The binder covers a mostly helical face of a hemerythrin-like domain-containing protein from Sulfuricellaceae. This face has a nonpolar center, bordered by arginines, acidic side chains and the loop at the target's N-terminus. A 77-residue minibinder lays two helices across it. Every structure is predicted, and every binding outcome is computed from those structures rather than measured.

Target sequence: MDRTMKIEFAWKDETHLLHLPEMDATHREFVDLLLRAQRAPDGELAQCLDSLLDHTRAHFKHESGMMSACGLSSRAEHEAEHQRILGELGRMRARAEGSRTAFVRAYLVEAVPDWFRTHLATMDSDLAAKYRQAFP

Starting binder, which is the initial baseline: SLPALRAEARELVASMRDARQIFEDDVAEVLNAPGNGEDGQREKARQIAHHRRIATLAMRYLTSNLEEVLREIRAAQ

Co-folded model of the target and the binder:
């Protein structure tokens, strides 16, 4: 049974903008896909997670190129976090096909906004600053 | 309807039990994985802490929804 879940997460310029258009655009797209997943019926969760995974893989591939181009000193740590995020999303994708959709929904509503904000505020912020410095 | 609300409450309780089981399974998997030296043990601790945070967030979410359903049941009686 689907219950309309309380959704407080939304895109906020003051929190999510890094002022690097390529990153900002793909981060906004991630948020759009996340919000769609949060509102989707249980039967559509697996498909929504496929979209999130595809987008996130492409986004992390692009960031890998940016890290290489600007010589980011924390690249190894940043890439390791990317792999952990992809692994976690993949596990939730697998759970979305079973009877555990409520856990997946709680993860999408509560956990993803939390780690997304942290990742942006720390690792992606460092990348954006270094990239702007290297390519003014 | 009252029967639908009661069914929803039962599903939320079952989901809370599932969330606890998922957490326990995730922790067991981390503990059974190979992990050598101090770096391996630090990574396992980080993974368990992460699983605990996810489980805590999921339980709070499910509990909040259950409380809302129970209020609706009381109001309909």
């Amino acid at each position: 049974m689907d219950r309309t879940m309380k959704i407080e997460f939304a895109w906020k310029d003051e929190t999510h903008l890094l002022h690097l258009p390529e990153m900002d655009a793909t981060h906004r797209e991630f948020v759009d896909l996340l919000l769609r997943a949060q509102r989707a019926p249980d039967g559509e969760l697996a498909q929504c997670l496929d979209s999130l995974l595809d987008h996130t893989r492409a986004h992390f591939k692009h960031e890998s190129g940016m890290m290489s181009a600007c010589g980011l000193s924390s690249r190894a740590e940043h890439e390791a976090e990317h792999q952990r995020i992809l692994g976690e999303l993949g596990r939730m994708r697998a759970r979305a096909e079973g009877s555990r959709t409520a856990f997946v929904r709680a993860y999408l509503v509560e956990a993803v906004p939390d780690w997304f904000r942290t990742h942006l505020a720390t690792m992606d912020s460092d990348l954006a600053a270094k990239y702007r410095q290297a390519f003014p | 309807s009252l029967p639908a609300l009661r069914a929803e409450a039962r599903e939320l309780v079952a989901s809370m039990r599932d969330a606890r089981q998922i957490f326990e399974d995730d922790v067991a998997e981390v503990l059974n994985a190979p992990g050598n030296g101090e770096d391996g043990q630090r990574e396992k601790a980080r993974q368990i802490a992460h699983h605990r945070r996810i489980a805590t967030l999921a339980m709070r979410y499910l509990t909040s929804n259950l409380e809302e359903v129970l209020r609706e049941i009381r109001a309909a009686q």

## Position 55

A55, in the binder's second helix, makes no steady contact with the target. Does A55Y strengthen predicted binding?

No, it stays about the same. The tyrosine finds no lasting partner either, so its extra surface probably goes unused. The baseline keeps A55.

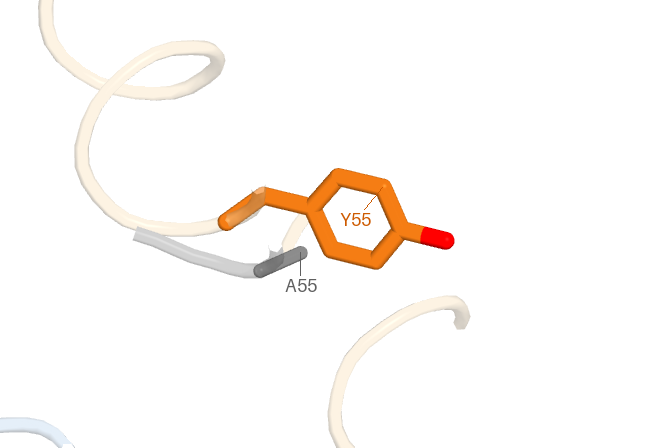
A55Y, with no target residue near enough to draw; close-ups show the old side chain in gray, the new one in orange and target residues in blue. Throughout, dashed lines are the polar contacts of just the one model drawn; the text goes by what most predictions agree on, which may be fewer bonds.

## Position 50

The binder's H50, in the second helix, hydrogen-bonds to the target's E88. How should H50Y rank against the baseline in predicted binding?

Below it. The variant has no reliable placement on the target. Tyrosine can donate a hydrogen bond, but its longer reach may not fit beside E88. H50 stays.

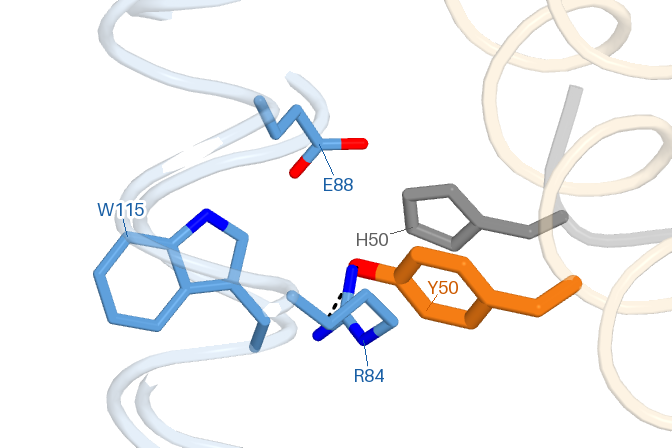
H50Y beside the target's R84, E88 and W115.

## Positions 26 and 61

In the binder's first helix, D26 forms a salt bridge with the target's R95; in the second, Y61 rests against the target's M5, A106, V109 and E110. Is D26W/Y61V a predicted improvement?

No, it is a step backward and is dropped. W26 lies against the target's R91, M92 and F103, and the binder's E11 gains a salt bridge to the target's R100, but V61 reaches only M5 and E110. Either the bulk at 26 or the reduced coverage at 61 could be responsible.

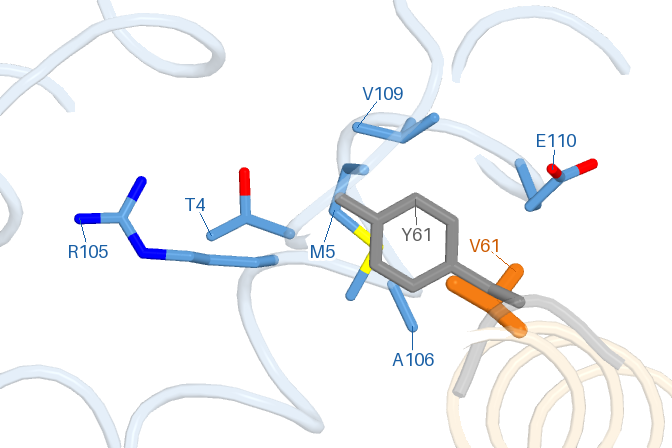
Y61V among the target's M5, A106, V109 and E110.

## Positions 11 and 65

The binder's E11, in the first helix, has no steady partner, while N65, in the second, leans on the target's R3. How does E11R/N65Q fare in the prediction?

About equally, and neither mutation is kept. R11 only grazes the target's A102, Q65 loses touch, and the binder's E8 gives up its salt bridge to R3. These contacts with R3 may contribute little here.

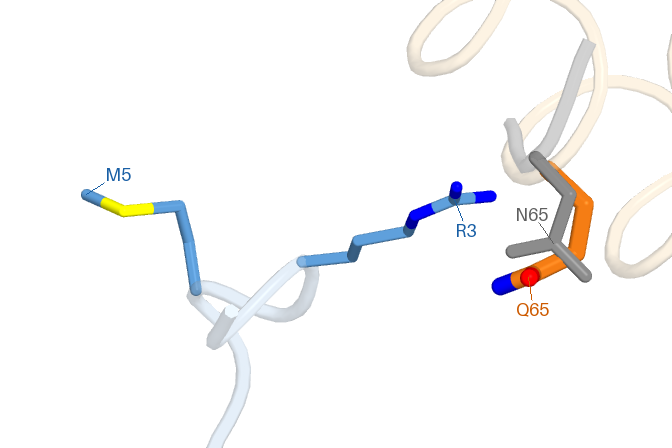
N65Q near the target's R3 and M5.

## Position 18

D18, in the binder's first helix, just brushes the target's loop residue S99. Does D18T strengthen predicted binding?

Yes, and it becomes the baseline. T18 settles against the target's R100. A neutral side chain with a methyl group probably sits more comfortably along the arginine's carbon chain than a carboxylate does.

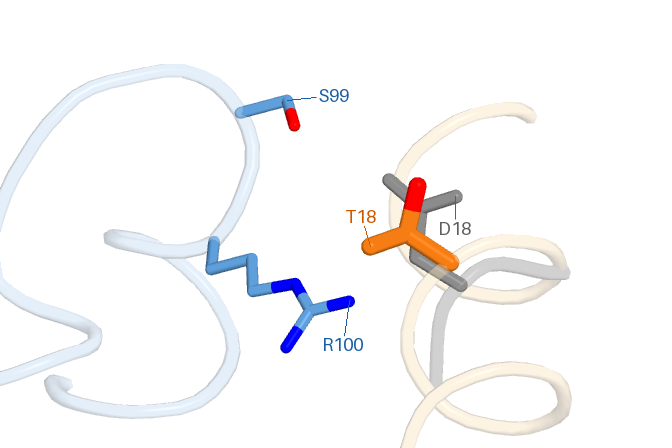
D18T beside the target's S99 and R100.

## Position 22

The binder's I22, midway along the first helix, nestles against the target's R100 and F103. Where should I22R rank in predicted binding?

Far below the baseline, which keeps I22. No dependable complex emerges. Arginine likely spoils a snug nonpolar fit while bringing positive charge close to the target's R95 and R100.

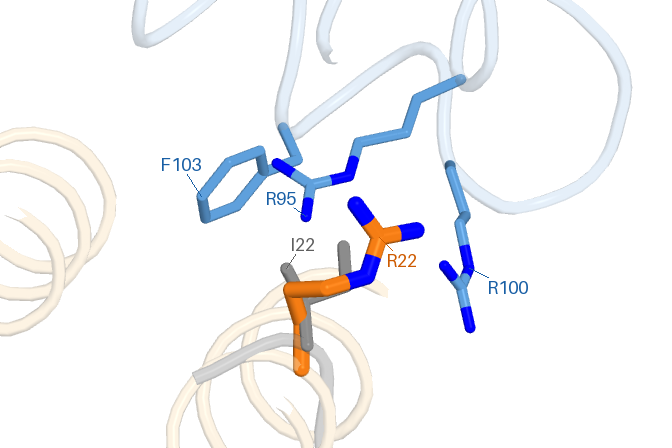
I22R, with the variant laid onto the earlier pose, near the target's R95, R100 and F103.

## Positions 19 and 72

The binder's A19, in the first helix, touches the target's F103, and E72, late in the second, forms a salt bridge with the target's R3. Is A19M/E72D a predicted improvement?

No, it is a large step backward and is discarded. The binder's placement becomes uncertain. Methionine may crowd F103 where alanine fits, though the shorter acid at 72 could share the blame.

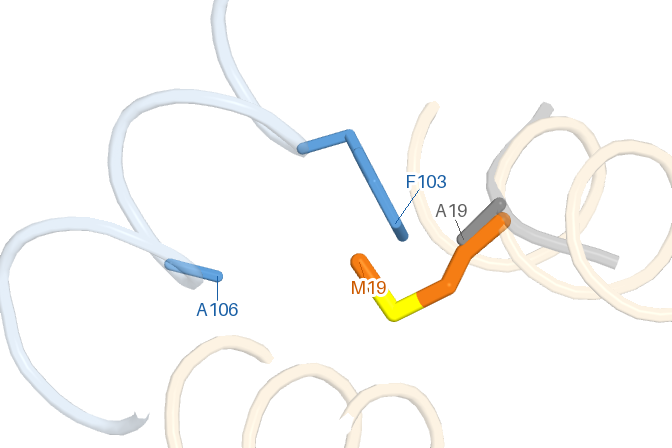
A19M beside the target's F103 and A106.

## Positions 57 and 72

L57, in the binder's second helix, lies against the target's E110 and A111, while the binder's E72 pairs with the target's R3. How does L57R/E72R fare in the prediction?

It fares worse and is not kept. R57 makes a salt bridge with the target's D114, but the binder's R53 loses its own, so one arginine seems merely to replace another. R72 forfeits the pairing with R3 and hardly reaches the target's M1. The two effects cannot be separated.

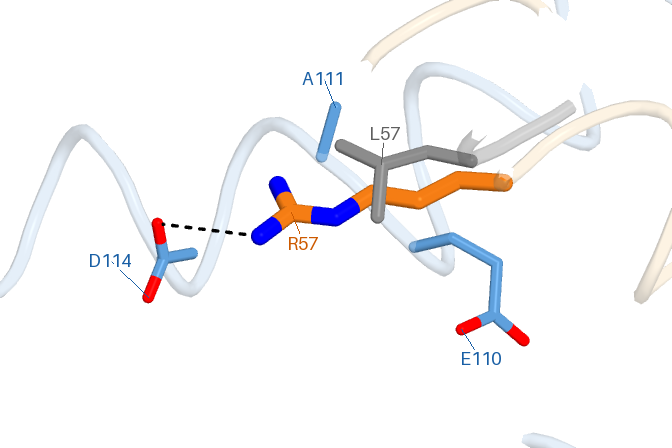
L57R with the target's E110, A111 and D114.

## Positions 61 and 68

The binder's Y61 now covers the target's R105, A106, V109 and E110, and E68, further along the same helix, skims the target's R3. Does Y61H/E68Y strengthen predicted binding?

Yes, and both mutations enter the baseline. H61 retains most of the packing and hydrogen-bonds to the target's D2 and E110, while Y68 rests on R3. The binder's N65 gains hydrogen bonds to the backbone of the target's R3 and T4, although E72 loses its salt bridge. A better grip on the N-terminal loop is a plausible reason, with credit going to the pair.

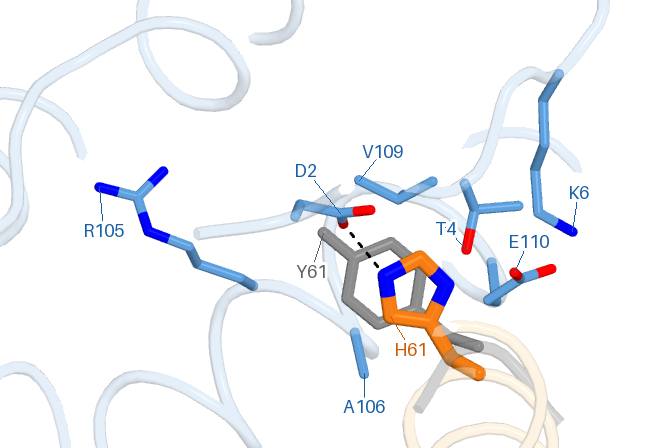
Y61H among the target's D2, T4, A106, V109 and E110.

## Position 57

In this baseline, the binder's L57 contacts the target's A111. How should L57V rank in predicted binding?

Below the baseline, so L57 stays. The binder shifts, bringing V57 against the target's M5, A106 and E110. The binder's T18 gains a hydrogen bond to the target's S99, but A19 leaves the target's F103 and H61 leaves its D2. In this setting, the rearrangement apparently costs more than it returns.

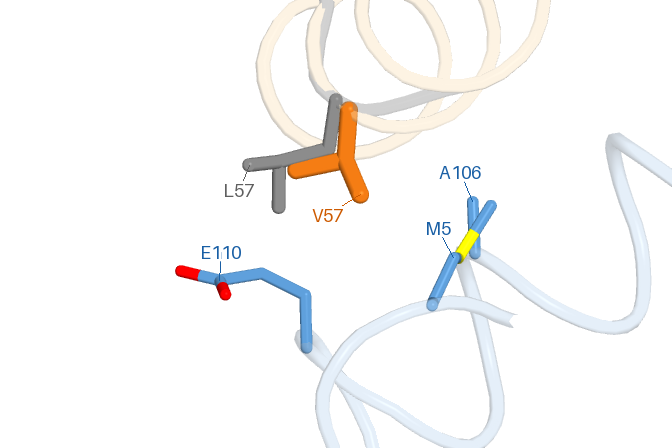
L57V, with the old binder laid onto the new pose, beside the target's M5, A106 and E110.

## Position 26

The binder's D26 still forms its salt bridge with the target's R95. Is D26E a predicted improvement?

No, it is a major setback and is dropped. E26 keeps the bridge, but the binder's I54 comes off the target's F103 and H61 loses the target's D2, while L57 picks up the target's D114. The longer acid may nudge the binder out of position, though the contacts hardly explain so large a fall.

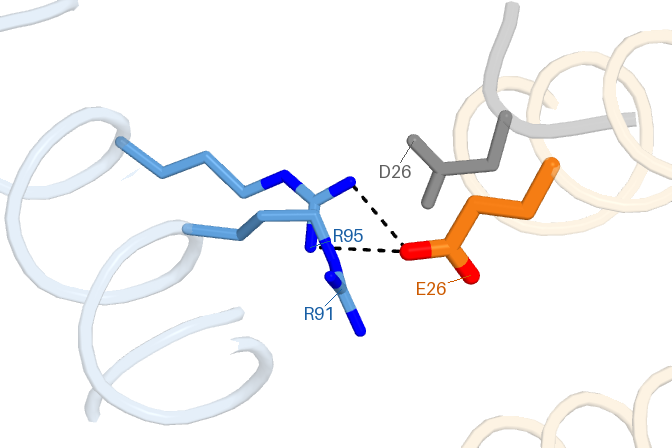
D26E near the target's R91 and R95.

## Position 22 again

The binder's I22 sits among the target's R95, R100 and F103. How does I22M fare in the prediction?

Far worse, with no trustworthy bound arrangement, so I22 remains. Methionine is uncharged and nonpolar yet does poorly, as arginine does. This suggests that the site depends on isoleucine's compact, branched shape.

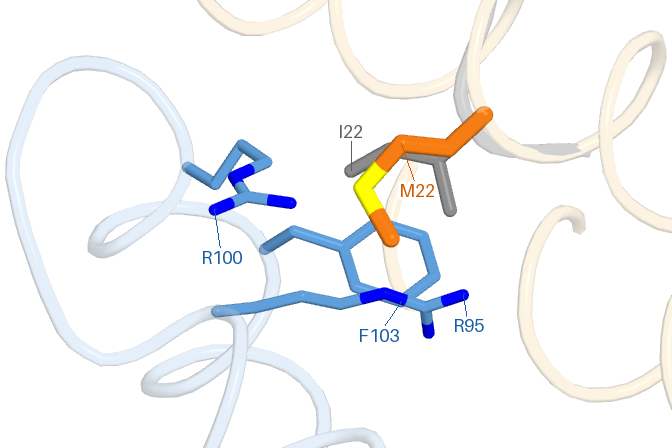
I22M, with the variant laid onto the earlier pose, near the target's R95, R100 and F103.

## Position 26 again

The binder's D26 remains paired with the target's R95. Does D26L strengthen predicted binding?

Yes, and it becomes the baseline. L26 meets the target's F103 and the binder shifts. Its E11 and E29 form salt bridges with the target's R100 and R91 respectively, and I54 reaches the target's A106. Meanwhile A19, I22 and L57 lose contact with the target's F103, R100 and A111 respectively. Leucine probably suits the aromatic ring better than either acid, while other carboxylates take over pairing with the arginines.

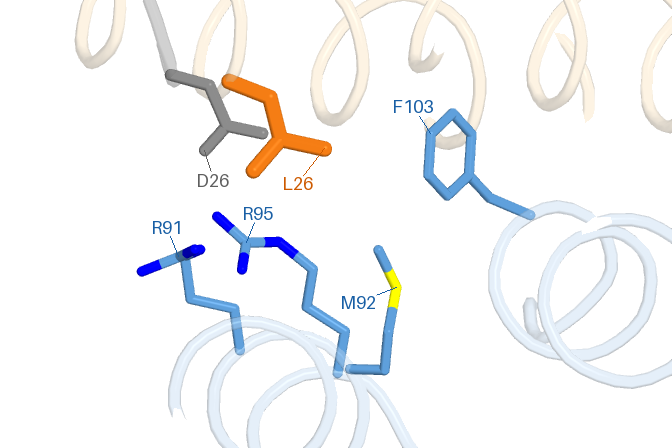
D26L among the target's R91, M92, R95 and F103.

## Positions 57 and 67

The binder's L57 now lies on the target's M5, A106 and E110, while E67, in the same helix, has no steady contact. Where should L57V/E67R rank in predicted binding?

Above the baseline, and both mutations carry forward. V57 keeps A106 and E110, and R67 finds no lasting partner. L57V alone does worse before D26L, so the shifted pose may suit valine better, or R67 may help indirectly. The contacts do not settle which.

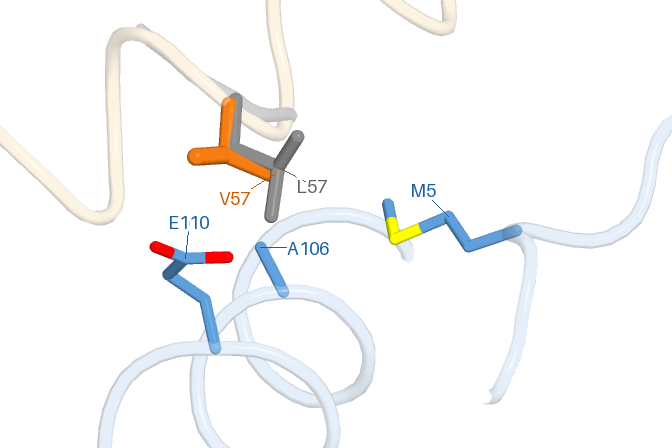
L57V beside the target's M5, A106 and E110.

## Position 11

The binder's E11 lies along the target's R100 and forms a salt bridge with it. Is E11D a predicted improvement?

No, it is on par, and E11 stays. D11 preserves the bridge without the packing, suggesting that side-chain length matters little here.

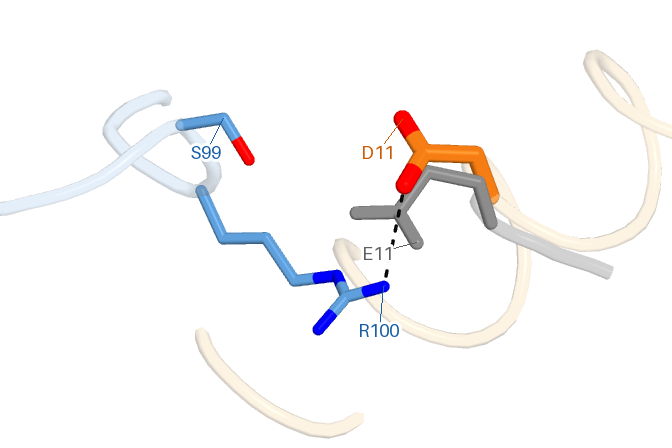
E11D near the target's S99 and R100.

## Positions 25 and 50

D25, in the binder's first helix, scarcely reaches the target's R95, while the binder's H50 hydrogen-bonds to the target's E88. How does D25E/H50N fare in the prediction?

About equally, so the baseline stands. E25 gains a salt bridge with R95, and N50 maintains the bond to E88, apparently fitting where tyrosine does not. The binder's R46 also approaches the target's R84, and their repulsion may offset any gain.

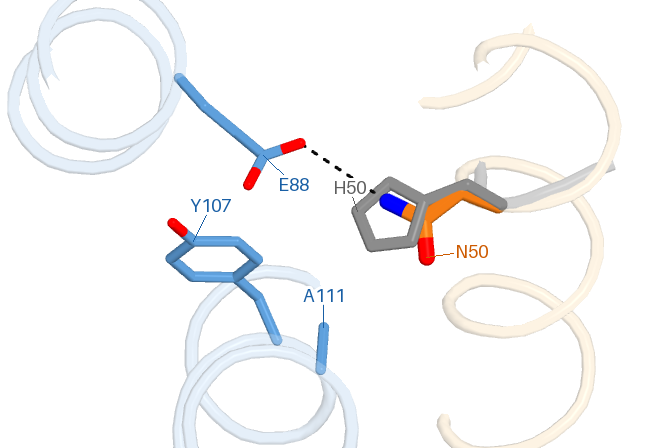
H50N with the target's E88, Y107 and A111.

## Positions 18 and 54

The binder's T18 rests on the target's R100, and I54, in the second helix, contacts the target's F103, A106, Y107 and A111. Does T18W/I54V strengthen predicted binding?

No, it stays about the same, and neither mutation is adopted. W18 finds no partner beyond R100. V54 loses A111, which the binder's H50 now touches. Both changes may be tolerated, or their effects may cancel.

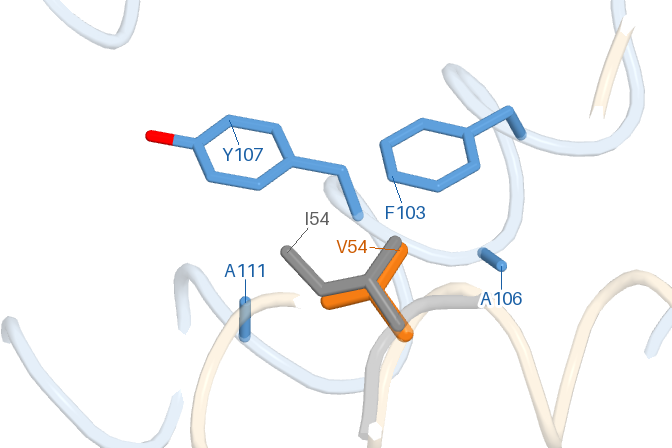
I54V among the target's F103, A106, Y107 and A111.

## Position 61

The binder's H61 now hydrogen-bonds to the backbone of the target's R3 and lies against its T4 and M5. How should H61K rank in predicted binding?

Below the baseline, so H61 stays. K61 holds no steady contact. A flexible lysine probably cannot reproduce the ring's combination of flat packing and a well-aimed hydrogen bond.

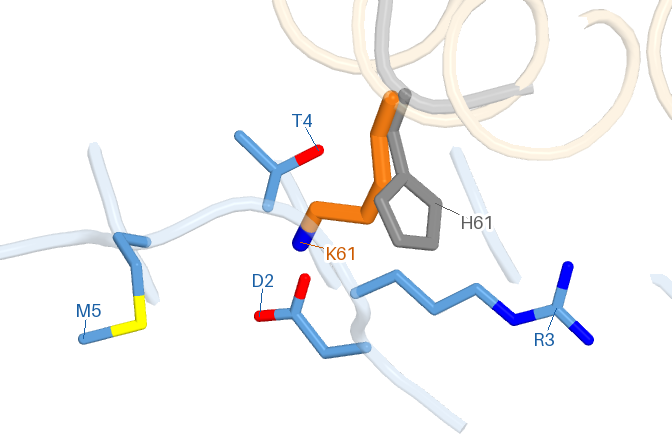
H61K beside the target's D2, R3, T4 and M5.

## What the target wants

The best design carries D18T/D26L/L57V/Y61H/E67R/E68Y. Its interface is confidently modelled, and its predicted binding is far better than the starting binder's.

Final sequence: SLPALRAEARELVASMRTARQIFEDLVAEVLNAPGNGEDGQREKARQIAHHRRIATVAMRHLTSNLRYVLREIRAAQ

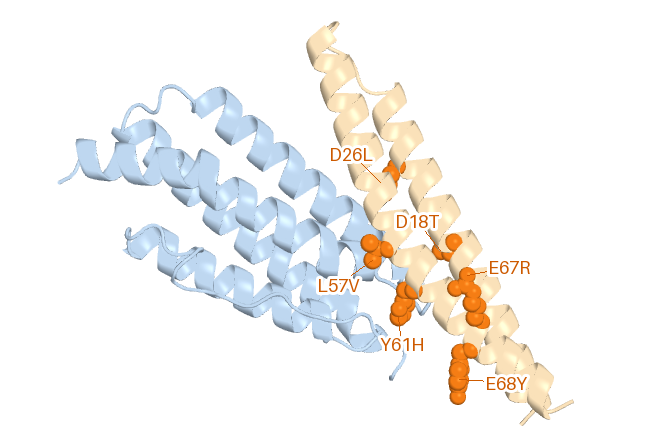
The final complex, with the target pale blue, the binder pale orange and side chains that differ from the start as orange spheres.

The predictions favor nonpolar side chains over the target's A102, F103, A106 and Y107. On the binder, that means isoleucine at 22, leucine at 26 and a branched residue at 54, supported by A55, V57, A58 and L62. Valine at 57 is favored only alongside L26 and R67.

Around this center, the modelled binder meets the target's R3, R100 and R91/R95 with acids at 8, 11 and 29 respectively, and uses a neutral residue at 18 against R100. A compact hydrogen-bond donor at 50 suits the target's E88, and histidine at 61 suits its N-terminal loop.

The predictions argue against arginine or methionine at binder position 22, glutamate at 26, tyrosine at 50 and lysine at 61, and less certainly against enlarging A19. Making or keeping a salt bridge does not by itself ensure a predicted gain; the fit around the target's F103 appears to matter more.